The target is a bacterial DUF5615 domain-containing protein: MRFLADMGISPYTVRFLREQGYDAVHLRELKGQLLTDASILELARTERRILLTHDLDFGELMAASGARLPTVIVFRLRNMRPENVNRYLMGIIDRFGDQLRAGAMVSVTEAQVRIRSLPLSS

The starting binder is a nanobody: QVQLQESGGGLVQPGGSLRLSCAASGFTSSLLLMSWVRQAPGEGREWVSYIIGPSGVTYYADSVKGRFTIARDNVKNTLYLLMDSLKSDDTAVYYCARLTLSSVARLTPDSADVWGQGTQVTVSS

Computed backbone of the complex, before any changes:
């Protein structure tokens, strides 16, 4: 499993994923690049990376495009500290690994984790 | 399957010019992360230039700045390297490569996920 984290996710989450043996990249590591949300999705799709984000707009883009990849996990936690994000992330990986590999849209709050198979219906 | 094929190499005098081409096939998207890498005899691979993103922001190794130009044609799915003012130190096999996000983050030529077969450039008097 490989990951791409956008600017809404702490770099410490990427470090944590790397320590767990995953191939993870943070968008800040592409310093000096202006990437649109569409380009971020295309890079994640091409490399089969799960996109980690705080931005709800990626869900709208996935719905509009009808794309089957990438998997997107949107964290909408009240506590976005990396320790808390990491705990939810590891639980999602452990429980939904096959769905994440197949293509899914995941929304995460403290109340619930919602998972929908891609492509999203319009 | 993504495939890359270089062409345009050859023997050239110092101060001469060459244009390398890289035809990309099997791409389902734009050429968003592309590079030229070279390997001189007995040396490791060295990044020469890369081009990133939809706007095509370019980067060059110090050894080639002002002499080489990377260009991209997304309609033809072709990457170019325009080489001017060639020196004997430019003698190498030149590879077209698709970068990964990890390779851009670390600037390591070994992180590219698709490589061409290479084209020989020889600068000799």
């Amino acid at each position: 499993m490989r990951f791409l984290a956008d600017m809404g996710i702490s770099p410490y989450t990427v470090r944590f994923l790397r320590e767990q043996g995953y191939d993870a990249v943070h968008l800040r590591e592409l310093k000096g690049q202006l990437l649109t949300d569409a380009s971020i999705l295309e890079l994640a799709r091409t490399e089969r990376r799960i996109l980690l984000t705080h931005d709800l707009d990626f869900g709208e883009l996935m719905a509009a495009s009808g794309a089957r990849l990438p998997t997107v996990i949107v964290f909408r936690l009240r506590n976005m500290r990396p320790e808390n994000v990491n705990r939810y992330l590891m639980g999602i990986i452990d429980r939904f690994g096959d769905q994440l590999r197949a293509g899914a849209m995941v929304s995460v709050t403290e109340a619930q984790v919602r998972i929908r198979s891609l492509p999203l219906s319009s | 399957q993504v495939q890359l094929q270089e062409s345009g190499g050859g023997l050239v005098q110092p101060g001469g010019s060459l244009r390398l081409s890289c035809a990309a096939s099997g791409f389902t998207s734009s050429l968003l992360l592309m590079s030229w890498v070279r390997q001189a005899p007995g040396e490791g691979r060295e990044w020469v230039s890369y081009i990133i993103g939809p706007s095509g922001v370019t980067y060059y190794a110090d050894s080639v700045k002002g002499r080489f130009t990377i260009a991209r044609d997304n309609v033809k799915n072709t990457l170019y390297l325009l080489m001017d003012s060639l020196k004997s130190d430019d003698t190498a096999v030149y590879y077209c490569a698709r970068l990964t996000l990890s390779s851009v983050a670390r600037l390591t030529p070994d992180s590219a996920d698709v490589w061409g077969q290479g084209t020989q450039v020889t600068v000799s008097s």

The site is largely helical. Target Val25, Leu30, Leu35 and Leu43 offer hydrophobic surface among charged residues, including Lys31, Glu42, Glu47 and Arg49. Numbering is sequential along each chain and follows no antibody scheme. All structures and binding effects are computed, not measured. Each step modifies the template, the best design so far.

The first step, p.Leu33Phe, enlarges a CDR1 leucine that rests on target Leu43. The edit is predicted to reduce binding sharply and is dropped. The variant has no reliable pose, so it is only an inference that the ring is too bulky.

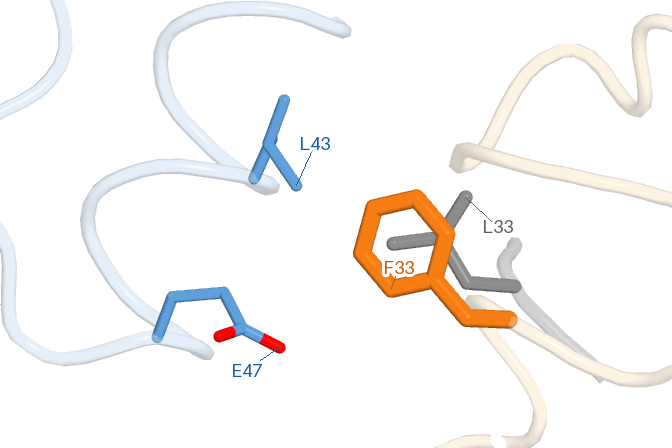
Binder p.Leu33Phe near target Leu43 and Glu47, with the old side chain gray, the new one orange and target residues blue. Here and below, any dashes link polar atoms that lie close in one sampled model; only those that persist from model to model count as bonds in the text.

In CDR3, p.Leu101Asn replaces a leucine that contacts target Leu4, Val25, Leu30, Glu47 and Arg49, and whose backbone hydrogen-bonds to Glu47. Computed binding is much weaker, and the template stands. No credible complex emerges; a short amide probably cannot cover this hydrophobic patch.

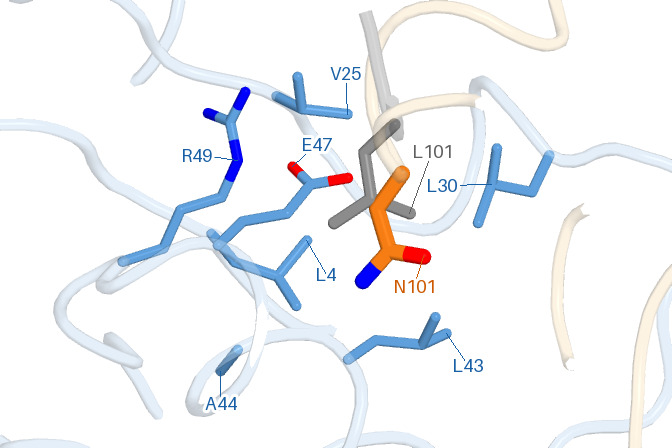
Binder p.Leu101Asn, laid onto the template's pose, with target Val25, Leu30 and Glu47.

The next step pairs p.Ser29Asp with p.Ser102Arg. Binder Ser29 grazes target Glu42, Arg45 and Thr46, while Ser102 hydrogen-bonds to target Asp23 and Arg49. The predicted effect is a large reduction in binding, and neither edit is kept. The pose is uncertain. Either new charge could meet a like charge on the target, but their effects cannot be separated.

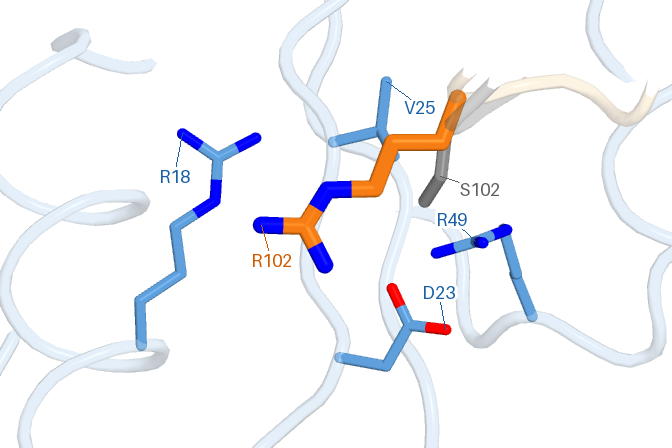
Binder p.Ser102Arg with target Arg18, Asp23, Val25 and Arg49.

The edits p.Val57Ser and p.Thr100Asn alter residues that only brush target Gln33 and Glu47, respectively. Together they are predicted to impair binding severely and are discarded. The binder cannot be placed reliably, which such faint original contacts do not explain.

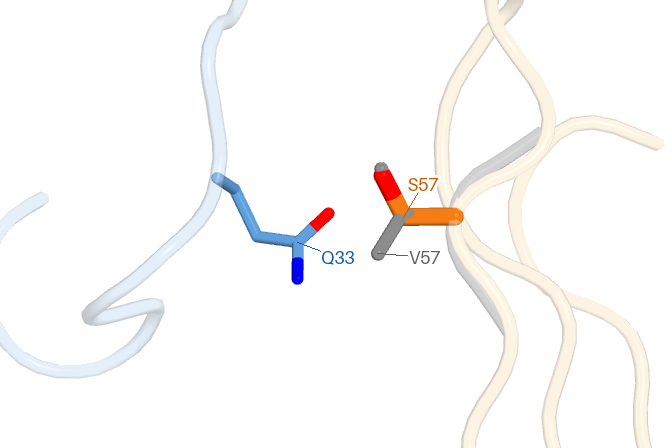
Binder p.Val57Ser, laid onto the template's pose, with target Gln33.

Next, p.Ile52Leu in CDR2 and p.Leu107Arg in CDR3 change two residues without persistent target contacts. Computed binding is tighter, and both edits enter the template. Binder Leu52 lies against target Leu30 and Leu35, and binder Ala105 gains contact with target Val25. Arg107 sits near target Lys31, a nominally repulsive pairing. Added hydrophobic contact may help, but this step alone credits neither edit.

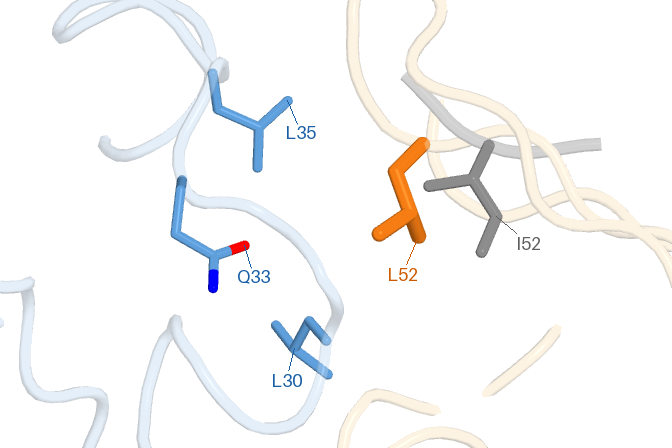
Binder p.Ile52Leu with target Leu30, Gln33 and Leu35.

The pair p.Leu52Ile and p.Ser55Gly changes the leucine on target Leu30 and Leu35 and a serine skimming target Leu35 and Ser39. The modelled effect on binding is neutral, so the template stays. Ile52 keeps both contacts and adds target Leu43, while Gly55 makes no lasting contact. The serine appears dispensable here.

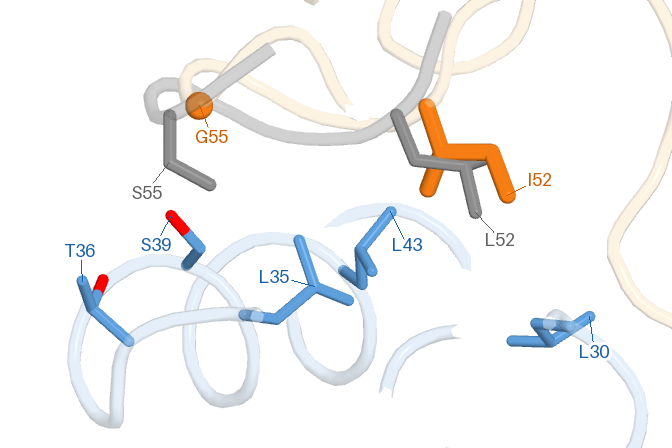
Binder p.Leu52Ile and p.Ser55Gly with target Leu30, Leu35, Ser39 and Leu43.

With p.Leu52Val and p.Ser102Ile, the same leucine changes alongside a serine that now only grazes target Asp23, Val25 and Arg49. Predicted binding falls steeply, and the pair is rejected. Val52 loses steady contact, while Ile102 rests on target Val25. Valine may be too short, isoleucine may suit its charged surroundings poorly, or both.

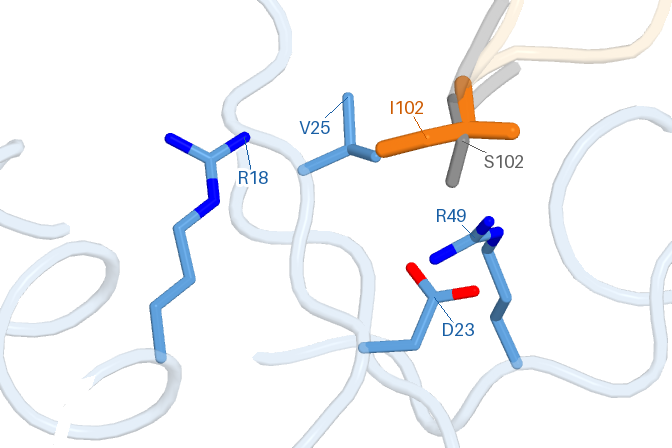
Binder p.Ser102Ile with target Asp23, Val25 and Arg49.

On its own, p.Ser102Gly removes that lightly engaged serine side chain. Computed binding is essentially unaltered, and serine stays. Glycine makes faint contact with target Val25, Glu47 and Arg49, and the result suggests that the hydroxyl contributes little in this template.

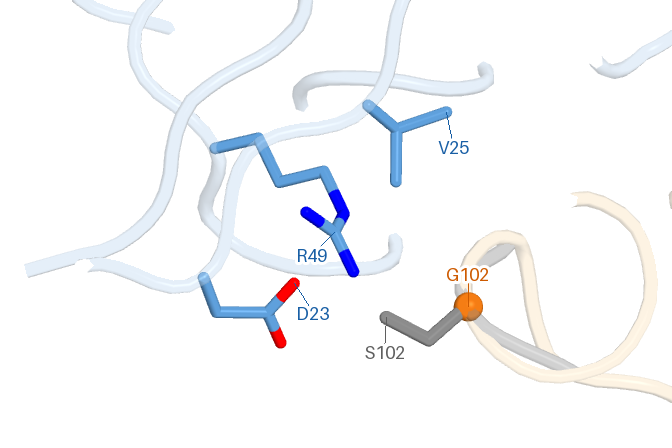
Binder p.Ser102Gly with target Asp23, Val25 and Arg49.

The edit p.Ser102His puts a ring in the same spot beside target Asp23, Val25 and Arg49. The predicted effect is a reduction in binding, so it is dropped. Histidine merely brushes these residues and target Glu47. Since glycine is tolerated, the position seems to favor small side chains.

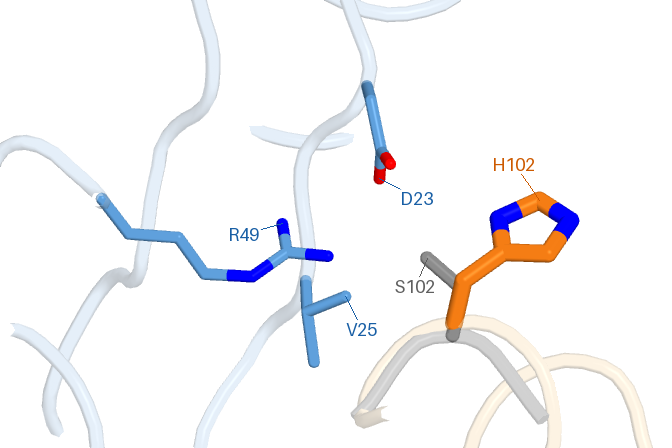
Binder p.Ser102His with target Asp23, Val25 and Arg49.

Taken alone, p.Leu52Ile restores the starting residue where leucine meets target Leu30 and Leu35. It is predicted to leave binding about the same, and leucine remains. Isoleucine again reaches both residues and target Leu43. The isomers appear interchangeable, which points to Arg107 as the source of the earlier gain, although its proximity to target Lys31 does not explain why.

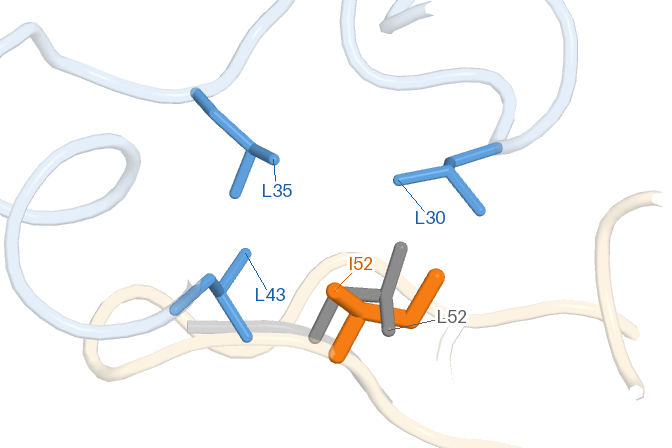
Binder p.Leu52Ile with target Leu30, Leu35 and Leu43.

The edit p.Leu101Gln replaces the leucine now nestled among target Val25, Leu30, Leu43, Glu47 and Arg49. Computed binding is far weaker, and the template is retained. No dependable pose results. Glutamine is longer than asparagine yet also fares badly, suggesting that the position needs hydrophobic character.

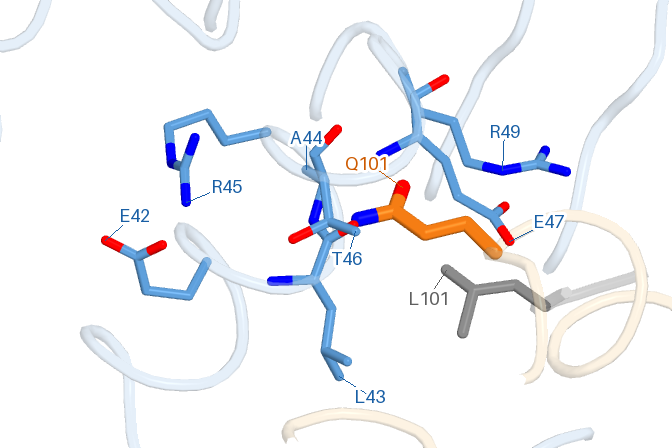
Binder p.Leu101Gln, laid onto the template's pose, with target Leu43, Glu47 and Arg49.

In CDR2, p.Gly53Ser adds a side chain where glycine scarcely reaches target Leu43. The effect on predicted binding is a large improvement, and the edit is carried forward. Ser53 itself only grazes target Leu35. Elsewhere, binder Leu32 gains target Ser39, and Arg107 hydrogen-bonds to the backbone of target Glu29, while binder Pro54 and Ala105 lose target Ser39 and Val25, respectively. Serine may act indirectly, restricting the flexible loop and adjusting how the binder sits.

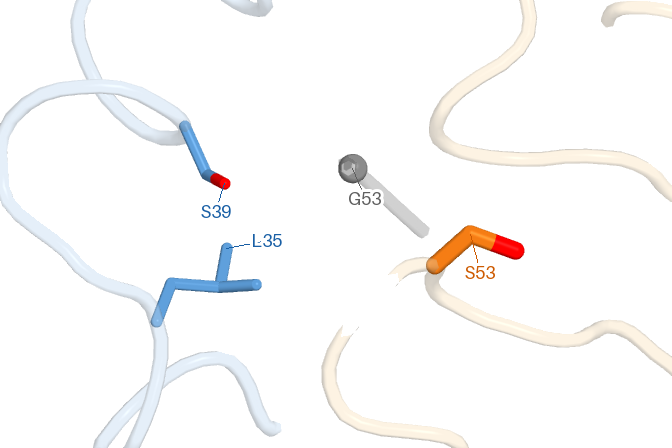
Binder p.Gly53Ser with target Leu35 and Ser39.

Next, p.Tyr59Asp replaces a ring lying against target Lys31. The edit is predicted to enhance binding and joins the template. Asp59 forms a salt bridge with that lysine, and binder Val57 now contacts it too. A complementary charge probably serves this loop residue better than aromatic contact does.

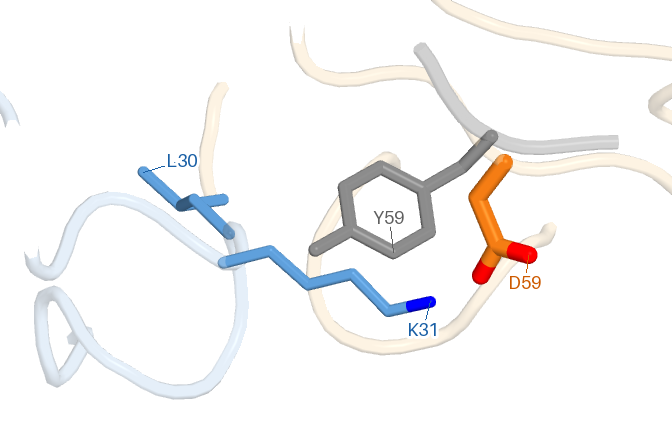
Binder p.Tyr59Asp with target Leu30 and Lys31.

The edit p.Leu32Arg introduces a charge where leucine meets target Ser39, Glu42 and Leu43. Computed binding is much weaker, and leucine is kept. Arg32 forms a salt bridge with Glu42 but gives up the other two contacts. Although binder Ala105 regains target Val25, binder Leu33 loses target Leu30, and Leu101 loses both target Leu43 and its backbone hydrogen bond to Glu47. One ion pair apparently cannot repay this wider disruption.

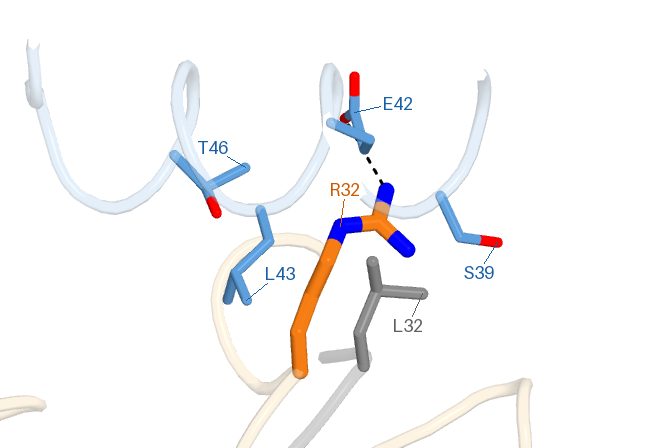
Binder p.Leu32Arg with target Ser39, Glu42 and Leu43.

With p.Leu52Asn, an amide replaces the leucine now resting on target Leu35. The modelled effect is a reduction in binding, leaving the template unchanged. Asn52 still touches Leu35, and binder Leu33 gains target Leu43, so lost contacts are no explanation. Shielding a polar group from water against a leucine is the likely cost.

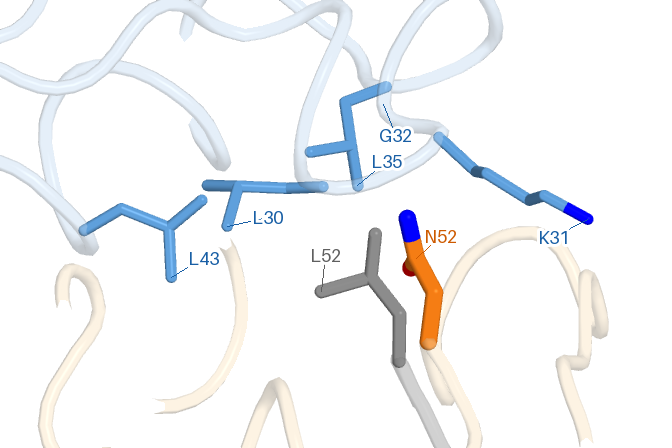
Binder p.Leu52Asn with target Leu30, Leu35 and Leu43.

The edit p.Val57Gln lengthens a side chain that leans on target Lys31. It is predicted to make little difference to binding and is not adopted. Gln57 only skims target Lys31 and Leu34, while the backbone of binder Thr58 gains a hydrogen bond to Lys31. The loss and gain may balance.

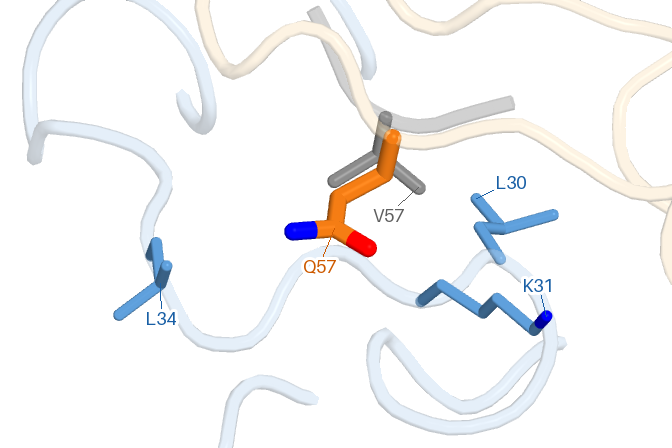
Binder p.Val57Gln with target Lys31 and Leu34.

The pair p.Val57Tyr and p.Leu99His changes that same valine and a CDR3 leucine in marginal contact with target Glu47. Computed binding is far weaker, and both edits are discarded. Without a reliable pose, crowding by either ring remains conjecture.

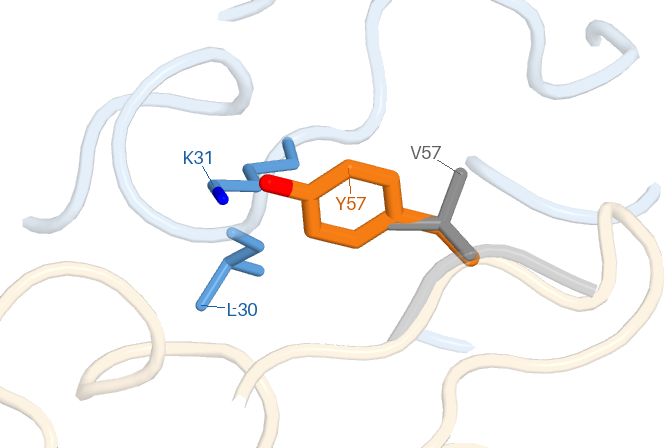
Binder p.Val57Tyr, laid onto the template's pose, with target Leu30 and Lys31.

The best design carries p.Ile52Leu, p.Gly53Ser, p.Tyr59Asp and p.Leu107Arg. It has a confidently modelled interface and is predicted to bind far better than the starting nanobody.

Its sequence is: QVQLQESGGGLVQPGGSLRLSCAASGFTSSLLLMSWVRQAPGEGREWVSYILSPSGVTDYADSVKGRFTIARDNVKNTLYLLMDSLKSDDTAVYYCARLTLSSVARRTPDSADVWGQGTQVTVSS

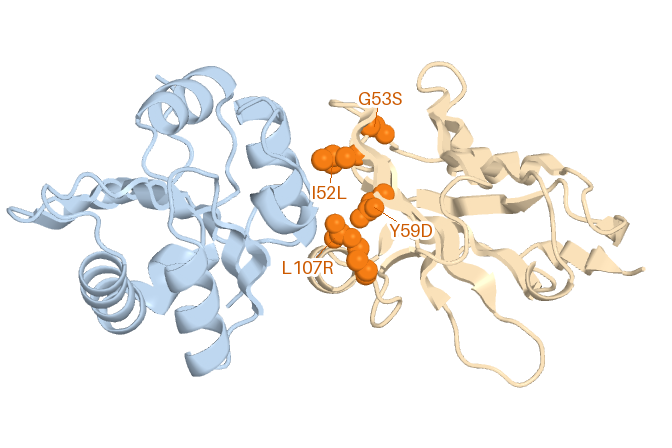
The final complex, with the target pale blue, the binder pale orange and side chains that differ from the start as orange spheres.

For this target, the predictions favor a hydrophobic center. Binder Leu101 covers target Val25, Leu30 and Leu43, supported by binder Leu32, Leu33 and either leucine or isoleucine at 52. Around it they favor aspartate at 59 to pair with target Lys31, arginine at 107 to reach the backbone of target Glu29, serine over glycine at 53, and a small residue at 102. Position 57 accepts valine or glutamine. They disfavor polar amides at 52 and 101, phenylalanine at 33, histidine at 102, and an arginine at 32 that gains a salt bridge at the expense of packing.